The binder covered a helical face of the HEPN domain-containing protein from Barnesiella intestinihominis, where exposed phenylalanines flanked a stretch rich in basic side chains.

Target sequence: MSVLKVKSDENIHAANLLIDKSLFTASVHCSYYAAFQMSKYILANFCDVGYEEQDNNSKGQGSHKYVSTVMSDNLEKQNKFCMIDYNRYYKTLKFLRNKADYSTGLIDKEEAEEALKSSRSIISLLISKYCEL

Starting minibinder, 91 residues: MSFEEKLERFRRRFREVKEAEAPDEEFYELYEEVARLDYDVLDDAADALDDDDDGDDDEAAELKERYETLAELADEMAAYYMERQAREAAA

In silico complex, binder last:
Amino acid sequence: MSVLKVKSDENIHAANLLIDKSLFTASVHCSYYAAFQMSKYILANFCDVGYEEQDNNSKGQGSHKYVSTVMSDNLEKQNKFCMIDYNRYYKTLKFLRNKADYSTGLIDKEEAEEALKSSRSIISLLISKYCEL
Amino acid sequence: MSFEEKLERFRRRFREVKEAEAPDEEFYELYEEVARLDYDVLDDAADALDDDDDGDDDEAAELKERYETLAELADEMAAYYMERQAREAAA
């Protein structure tokens, strides 16, 4: 099992536990990184975009933007509506992570649950489209 | 064109698609336009929170509200299409 897939799974479990403990800001971080790590895993193992290529093409700012963009492009080739769903979920996670990191407001339970739902939706979508053929 | 004008135009086109029971292709084209603007607005809201410019929580909140309005429309469109398909399958 790939290290990134294992890390993604751990981050999902951590996000859920952190919500149970009312640690909502930290939970959003875990939800975001779970989706990011799964996206990297799928690109490397099913889309012929290896980890070295991901690292080389993401130098400077925007490694997260590179990964989400290439994943979105690959999904669009498969099914345009899957690409739309992926982008809505991923940009929800991006928004909530930026709020957790940069905003003066606290993350509440509803926001942390929205992030976890979005992350689980991305993971389910990616597994369905690439791992269950 | 302002956001409010774009939104009103989308709502009008959706009503026209519903009243005409337009072909699936015409519905999908409109849905894609709405959905793409929706998540692009959300991306702009996320970018407004970027710490490089100290962030702008008021701008981000305004953009997030626009996202939510478009998301409600996109969800309404998806619900319409699912209901239409269910009726056609039952016939």
């Amino acid at each position: 099992m790939s290290v990134l897939k294992v890390k993604s799974d751990e981050n999902i479990h951590a996000a859920n536990l952190l919500i149970d403990k009312s640690l909502f800001t930290a939970s959003v971080h875990c939800s975001y990184y779970a989706a990011f790590q799964m996206s990297k895993y799928i690109l490397a193992n099913f889309c012929d975009v290896g980890y070295e290529e991901q690292d080389n093409n993401s130098k400077g700012q925007g490694s997260h933007k590179y990964v989400s963009t290439v994943m979105s492009d690959n999904l669009e080739k498969q099914n345009k509506f899957c690409m739309i769903d992926y982008n809505r979920y991923y940009k929800t996670l991006k928004f909530l992570r930026n709020k957790a990191d940069y905003s003066t407001g606290l993350i509440d339970k509803e926001e942390a649950e929205e992030a976890l739902k979005s992350s689980r939706s991305i993971i389910s979508l990616l597994i369905s489209k690439y791992c269950e053929l | 064109m302002s956001f409010e004008e774009k939104l009103e135009r989308f709502r009008r086109r959706f009503r026209e698609v519903k009243e005409a029971e337009a072909p699936d292709e015409e519905f999908y084209e409109l849905y894609e336009e709405v959905a793409r603007l929706d998540y692009d607005v959300l991306d702009d809201a996320a970018d407004a929170l970027d710490d490089d410019d100290d962030g702008d929580d008021d701008e981000a909140a305004e953009l997030k509200e626009r996202y939510e309005t478009l998301a409600e429309l996109a969800d309404e469109m998806a619900a319409y299409y699912m209901e239409r398909q269910a009726r056609e399958a039952a016939a």

Binder helix 2 initially ran from target F81, past R88 and K91, to F95, with helix 3 alongside. All complexes were modelled, so both the structures and the binding outcomes were predictions rather than measurements. Each variant was made by editing the incumbent, the best binder so far, and was compared with it.

## Variant 1: Y28F, D47A

Y28F with D47A left predicted binding about the same and was not kept. On helix 2, the phenylalanine retained tyrosine's contact with target F81 and reached K80 as the pose shifted. Alanine gave up a salt bridge to target K94, a loss perhaps offset by new hydrogen bonds from binder Y31 to target D85 and R88.

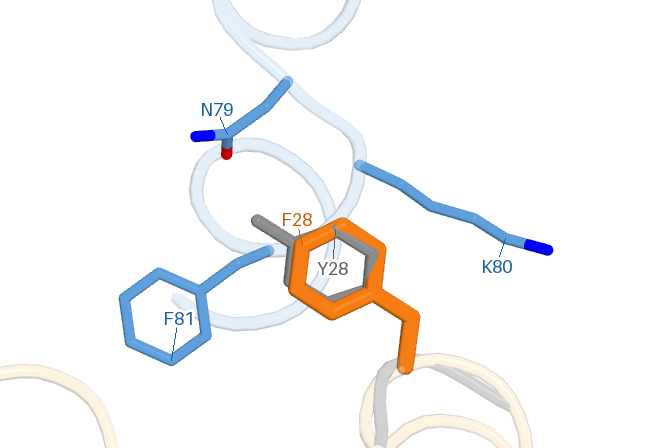
Y28F near target N79, K80 and F81, with the old binder laid onto the new pose (old side chain gray, new orange, target residues blue). Only one of the repeated predictions is pictured each time, with dashes for its possible hydrogen bonds; the text counts only contacts that most of the models share.

## Variant 2: Y28L, M82R

Y28L and M82R were predicted to improve binding, and both were carried forward. Leucine still lay against target F81. On helix 3, where methionine had made no lasting contact, arginine met target F81 and formed a salt bridge with D85, a plausible source of the gain. The pose also shifted, and binder Y31 hydrogen-bonded to target D85 and R88.

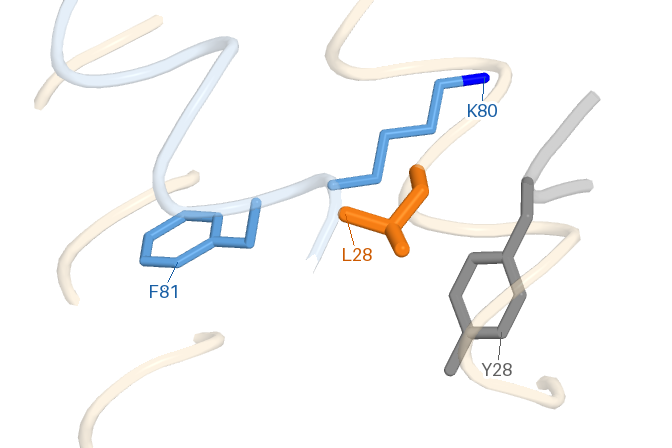
Y28L beside target K80 and F81.

## Variant 3: Y39F, A74S

With Y39F and A74S, the modelled interaction got weaker, and the incumbent stayed. Binder position 39, midway along helix 2, extended its contact from target K91 to N87 and R88. Position 74 on helix 3 touched target R88 as either alanine or serine. These contacts did not explain the decline.

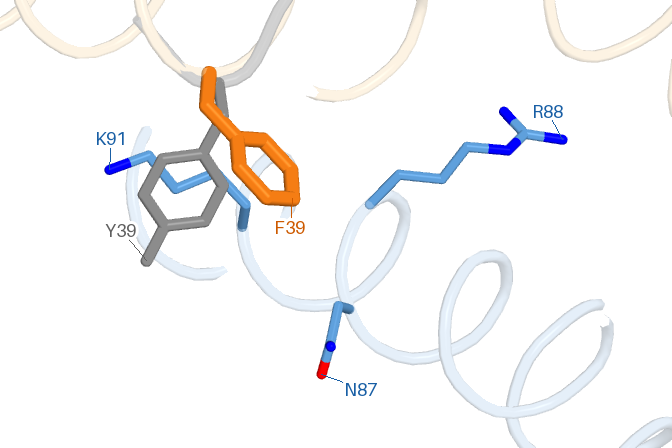
Y39F with target N87, R88 and K91.

## Variant 4: Y67W, E68D

The helix 3 edits Y67W and E68D were predicted to impair binding severely and were dropped. Tyrosine had rested on target F95, whereas tryptophan also reached T92, L96 and E114. The shorter acid traded proximity to target E110 for E114, still a like charge, and binder D75 lost its hydrogen bond to target Y89. The larger ring may have unsettled the helix's fit.

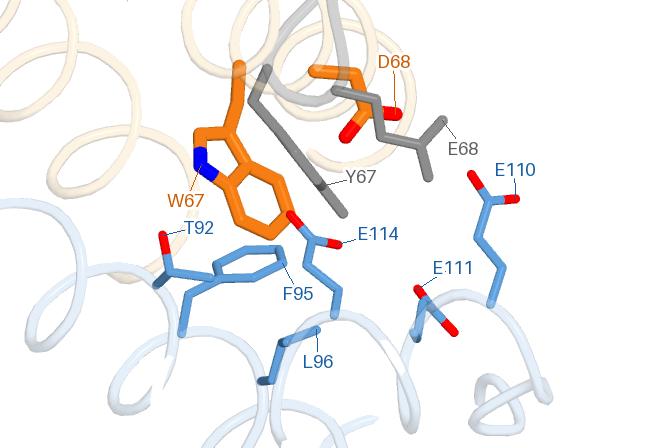
Y67W and E68D among target T92, F95, L96, E110, E111 and E114.

## Variant 5: L42I, A74T

The variant with L42I and A74T was predicted to bind far more weakly and was discarded. Isoleucine kept leucine's contacts with target K91 and F95, while threonine added a hydrogen bond to target R88. Binder E68 also came near the like-charged target E114. Both new residues were beta-branched, which can destabilize helices, but the cost could not be assigned to either.

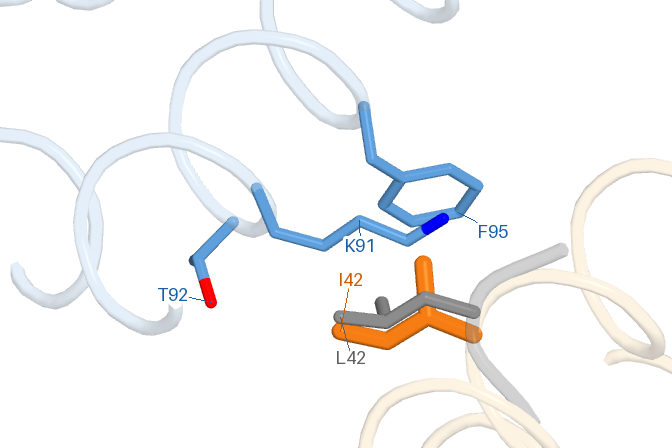
L42I against target K91, T92 and F95.

## Variant 6: Y39Q, L42V

Y39Q and L42V made little difference to predicted binding, so neither was adopted. Glutamine took over tyrosine's contact with target K91, and valine, like leucine, touched target K91 and F95. Beta-branching at binder position 42 therefore seemed insufficient to explain variant 5.

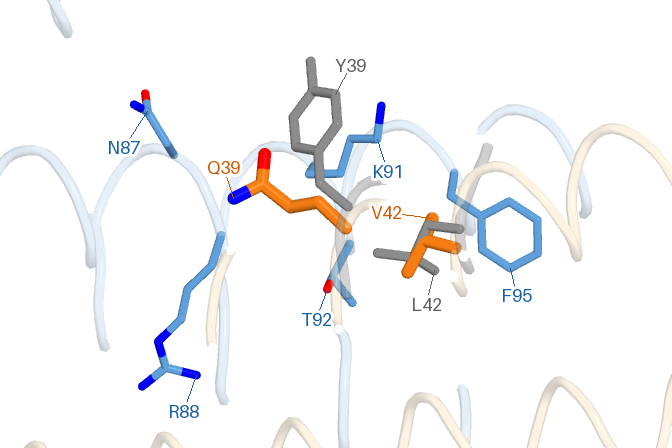
L42V and Y39Q near target N87, R88, K91, T92 and F95.

## Variant 7: L28P, E32Y

L28P and E32Y weakened the modelled interaction and were set aside. Proline only grazed target F81, where leucine had sat closely. Tyrosine lay against target K80, M83 and I84 but lacked glutamate's salt bridge to K80. The pose shifted and binder Y31 lost its hydrogen bonds to target D85 and R88, possibly because proline distorted helix 2.

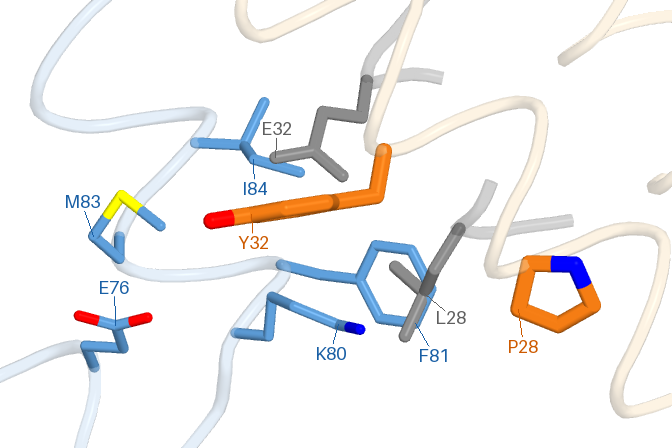
E32Y and L28P with target E76, K80, F81, M83 and I84.

## Variant 8: L28P, A45I, E68N

Together, L28P, A45I and E68N were predicted to impair binding greatly, and none was kept. Proline left target F81 and merely brushed I84, while asparagine removed a like charge near target E110. Isoleucine touched target F95 as alanine had, but binder L49 and Y67 lost that ring, and binder R82 lost target F81. Poorer coverage of both phenylalanines probably outweighed any electrostatic relief.

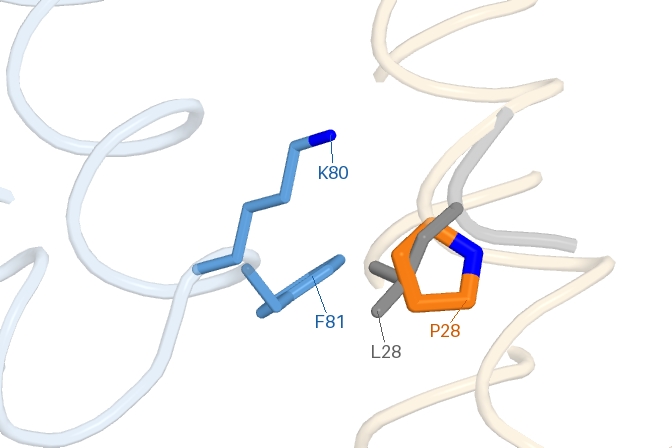
L28P near target K80 and F81.

## Variant 9: E32Q, Y39S

With E32Q and Y39S, the design was predicted to bind more tightly and became the incumbent. Glutamine stayed against target I84 without the former salt bridge to K80. Serine hydrogen-bonded to target K91, on which tyrosine had simply leaned. A small polar group may have suited that lysine, although neither edit was tested alone.

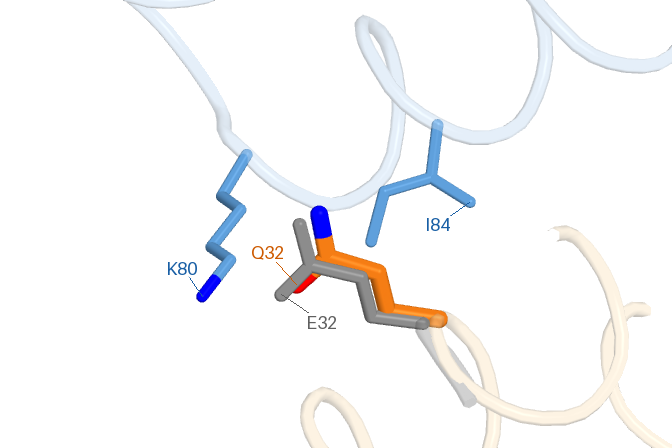
E32Q beside target K80 and I84.

## Variant 10: A74W, Y81V

The modelled interaction got weaker with A74W and Y81V, which were not retained. Tryptophan spread beyond alanine's contact with target R88 to I84, D85 and Y89, and valine replaced tyrosine against target F81. Target R88 lost its hydrogen bond to binder Y31 and its salt bridge to binder D75, suggesting that the bulky ring disrupted a polar network.

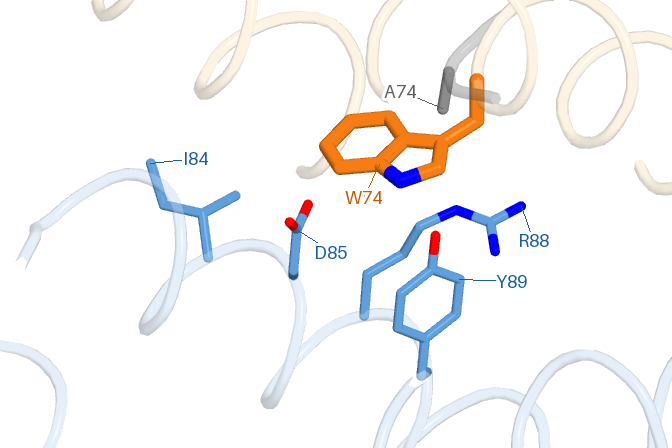
A74W among target I84, D85, R88 and Y89.

## Variant 11: Y67F, E68H, A74D

Y67F, E68H and A74D were predicted to impair binding sharply, leaving the incumbent in place. Previously, binder Y67 had touched target F95 and hydrogen-bonded to E111, binder E68 had sat near target E110, and binder A74 had met target R88. The variant could not be placed reliably on the target, so its contacts and the cause remained uncertain.

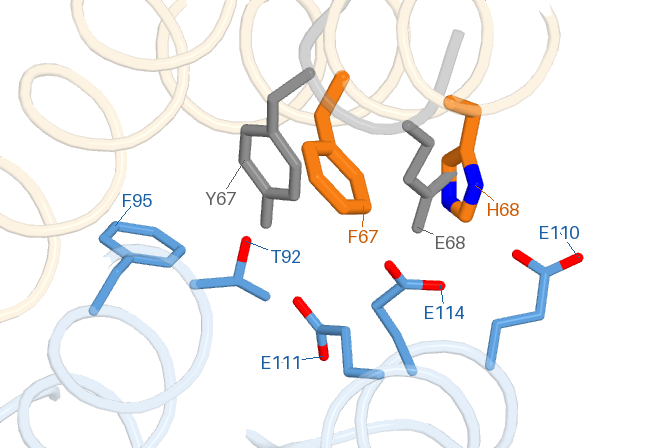
Y67F and E68H laid onto the earlier design's pose, near target T92, F95, E110, E111 and E114.

## Variant 12: R9S, D57A

Predicted binding was essentially unchanged by R9S and D57A, and neither was carried forward. These positions, on binder helices 1 and 3 respectively, made no persistent contact with the target before or after editing.

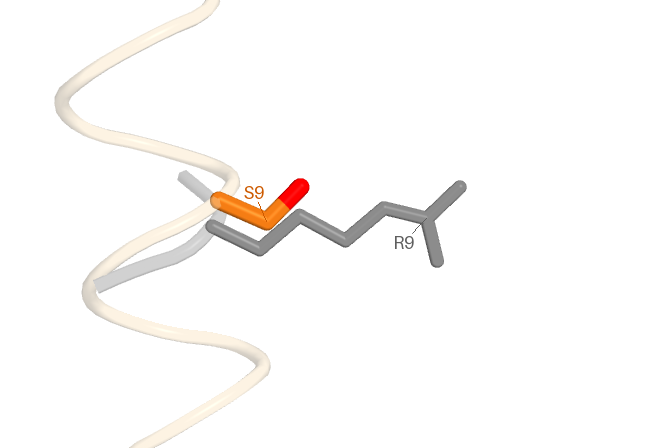
R9S, with no target residue close enough to draw.

## Variant 13: L28I, D38Y, S39F

The helix 2 edits L28I, D38Y and S39F left the modelled interaction about as strong and were not adopted. Isoleucine preserved contact with target K80 and F81. Where aspartate had skimmed target R88 and T92, tyrosine leaned on the former and hydrogen-bonded to the latter. Phenylalanine exchanged serine's hydrogen bond to target K91 for packing against N87, R88 and K91. Gains and losses may have cancelled.

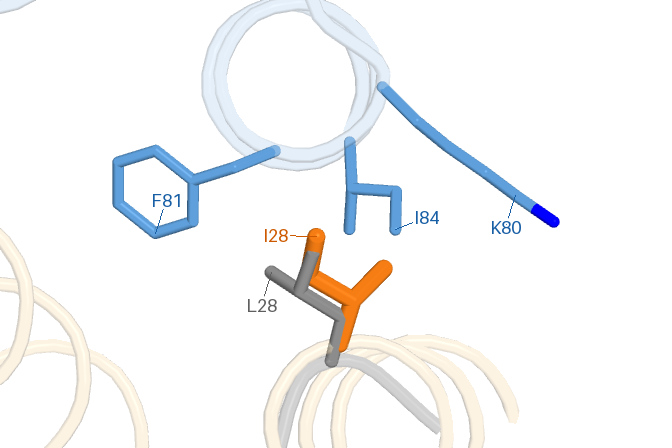
L28I with target K80, F81 and I84.

## Variant 14: A46R, R82K

The design carrying A46R and R82K was predicted to bind about as tightly as the incumbent, which stayed. Arginine kept alanine's contact with target F95 and added N98. Lysine remained on target F81 but lost the salt bridge to D85, so that bridge was apparently either dispensable or compensated for.

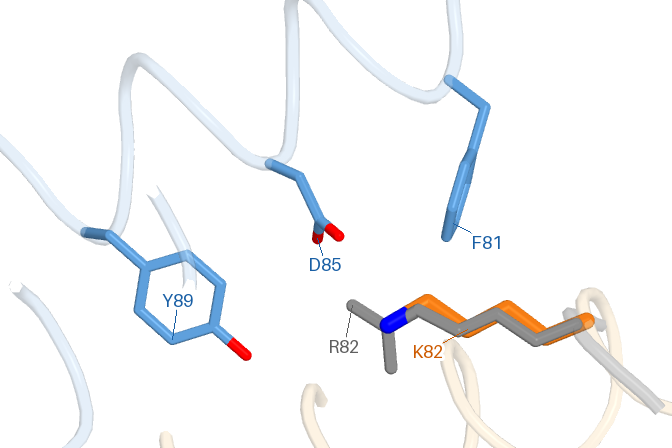
R82K near target F81, D85 and Y89.

## Variant 15: D38Y, A71R, A74L

D38Y, A71R and A74L strengthened the modelled interaction, and all were kept. Tyrosine again hydrogen-bonded to target T92, and leucine succeeded alanine against target R88. At binder position 71, where alanine had scarcely reached the target, arginine formed a salt bridge with target E114. Binder D75 also no longer sat near that acid. Better charge pairing plausibly helped, though no edit was isolated.

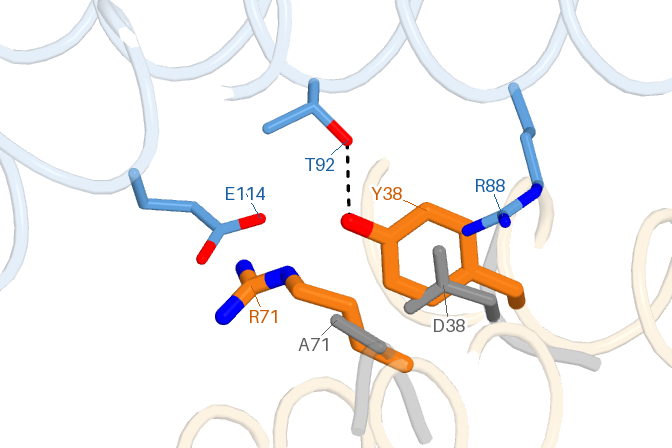
A71R and D38Y with target R88, T92 and E114.

## Variant 16: L74W, D75Y, R82H

With L74W, D75Y and R82H, the design was predicted to bind more weakly and was dropped. Tryptophan kept leucine's contact with target R88, adding Y89 and a hydrogen bond to D85. Tyrosine touched target Y89 and K117 and hydrogen-bonded to E114, but forfeited aspartate's salt bridges to R88 and K117. Histidine retained target F81 without bridging to D85. The new contacts seemingly could not replace the lost charge pairs.

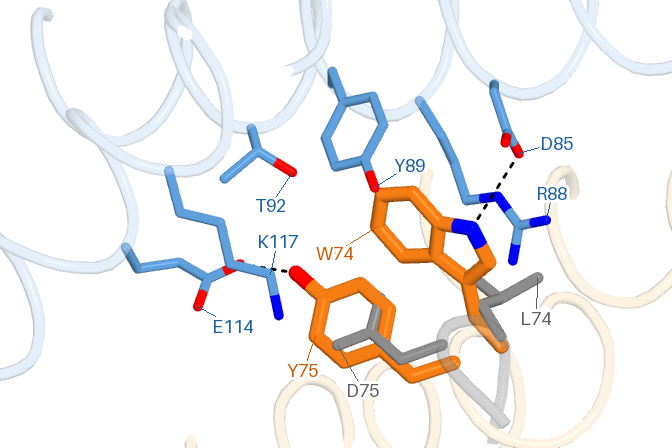
D75Y and L74W among target D85, R88, Y89, T92, E114 and K117.

## Variant 17: S39Q, L74A

S39Q and L74A had no clear effect on predicted binding and were not kept. Glutamine lay against target R88 and K91 without serine's hydrogen bond. Alanine still touched target R88, which binder Y31, A35 and Y38 now also packed against, perhaps making up for the missing leucine.

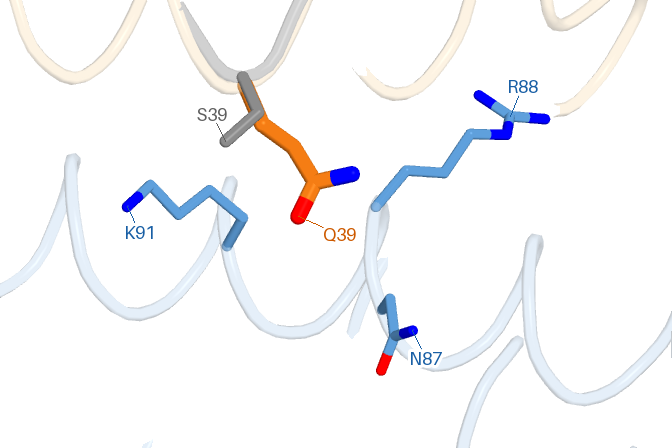
S39Q beside target N87, R88 and K91.

## The resulting design

Variant 15 was the best overall, carrying Y28L, E32Q, D38Y, Y39S, A71R, A74L and M82R. It was predicted to bind far more tightly than the starting design, with a confidently modelled interface.

Final sequence: MSFEEKLERFRRRFREVKEAEAPDEEFLELYQEVARLYSDVLDDAADALDDDDDGDDDEAAELKERYETLRELLDEMAAYYRERQAREAAA

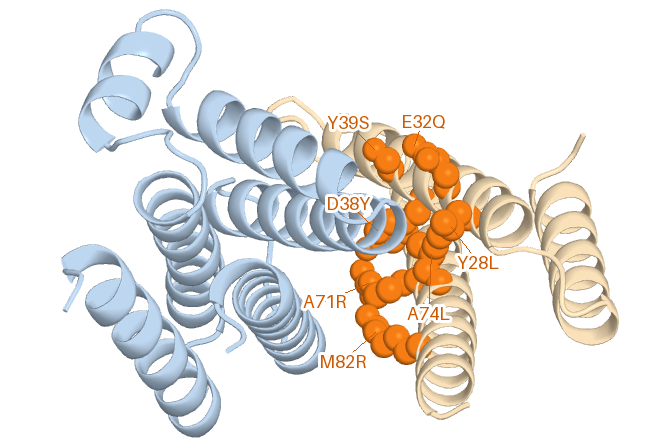
The whole final complex, with the target pale blue, the binder pale orange and side chains that differ from the start as orange spheres.

The predictions favored nonpolar cover for both target phenylalanines: binder L28, Y31, A78, Y81 and the long side chain of R82 around F81, and binder L42, A45, A46, L49 and Y67 around F95. Between these patches they favored hydrogen-bonding side chains, with binder Y31 addressing target D85 and R88, binder Y38 target T92, and binder S39 target K91, although position 39 tolerated larger residues. Complementary charges completed the interface. Binder acids at 43 and 75 met target K91 and the R88/K117 pair, respectively, while binder bases at 64, 71 and 82 met target D108/E111, E114 and D85.

The predictions disfavored designs with proline at binder position 28, tryptophan or a small polar residue in place of alanine or leucine at 74, or loss of the acid at 75. Every variant that altered binder Y67 or E68 was predicted to bind far more weakly. Because edits always came in combination, these cautions were inferences about individual positions.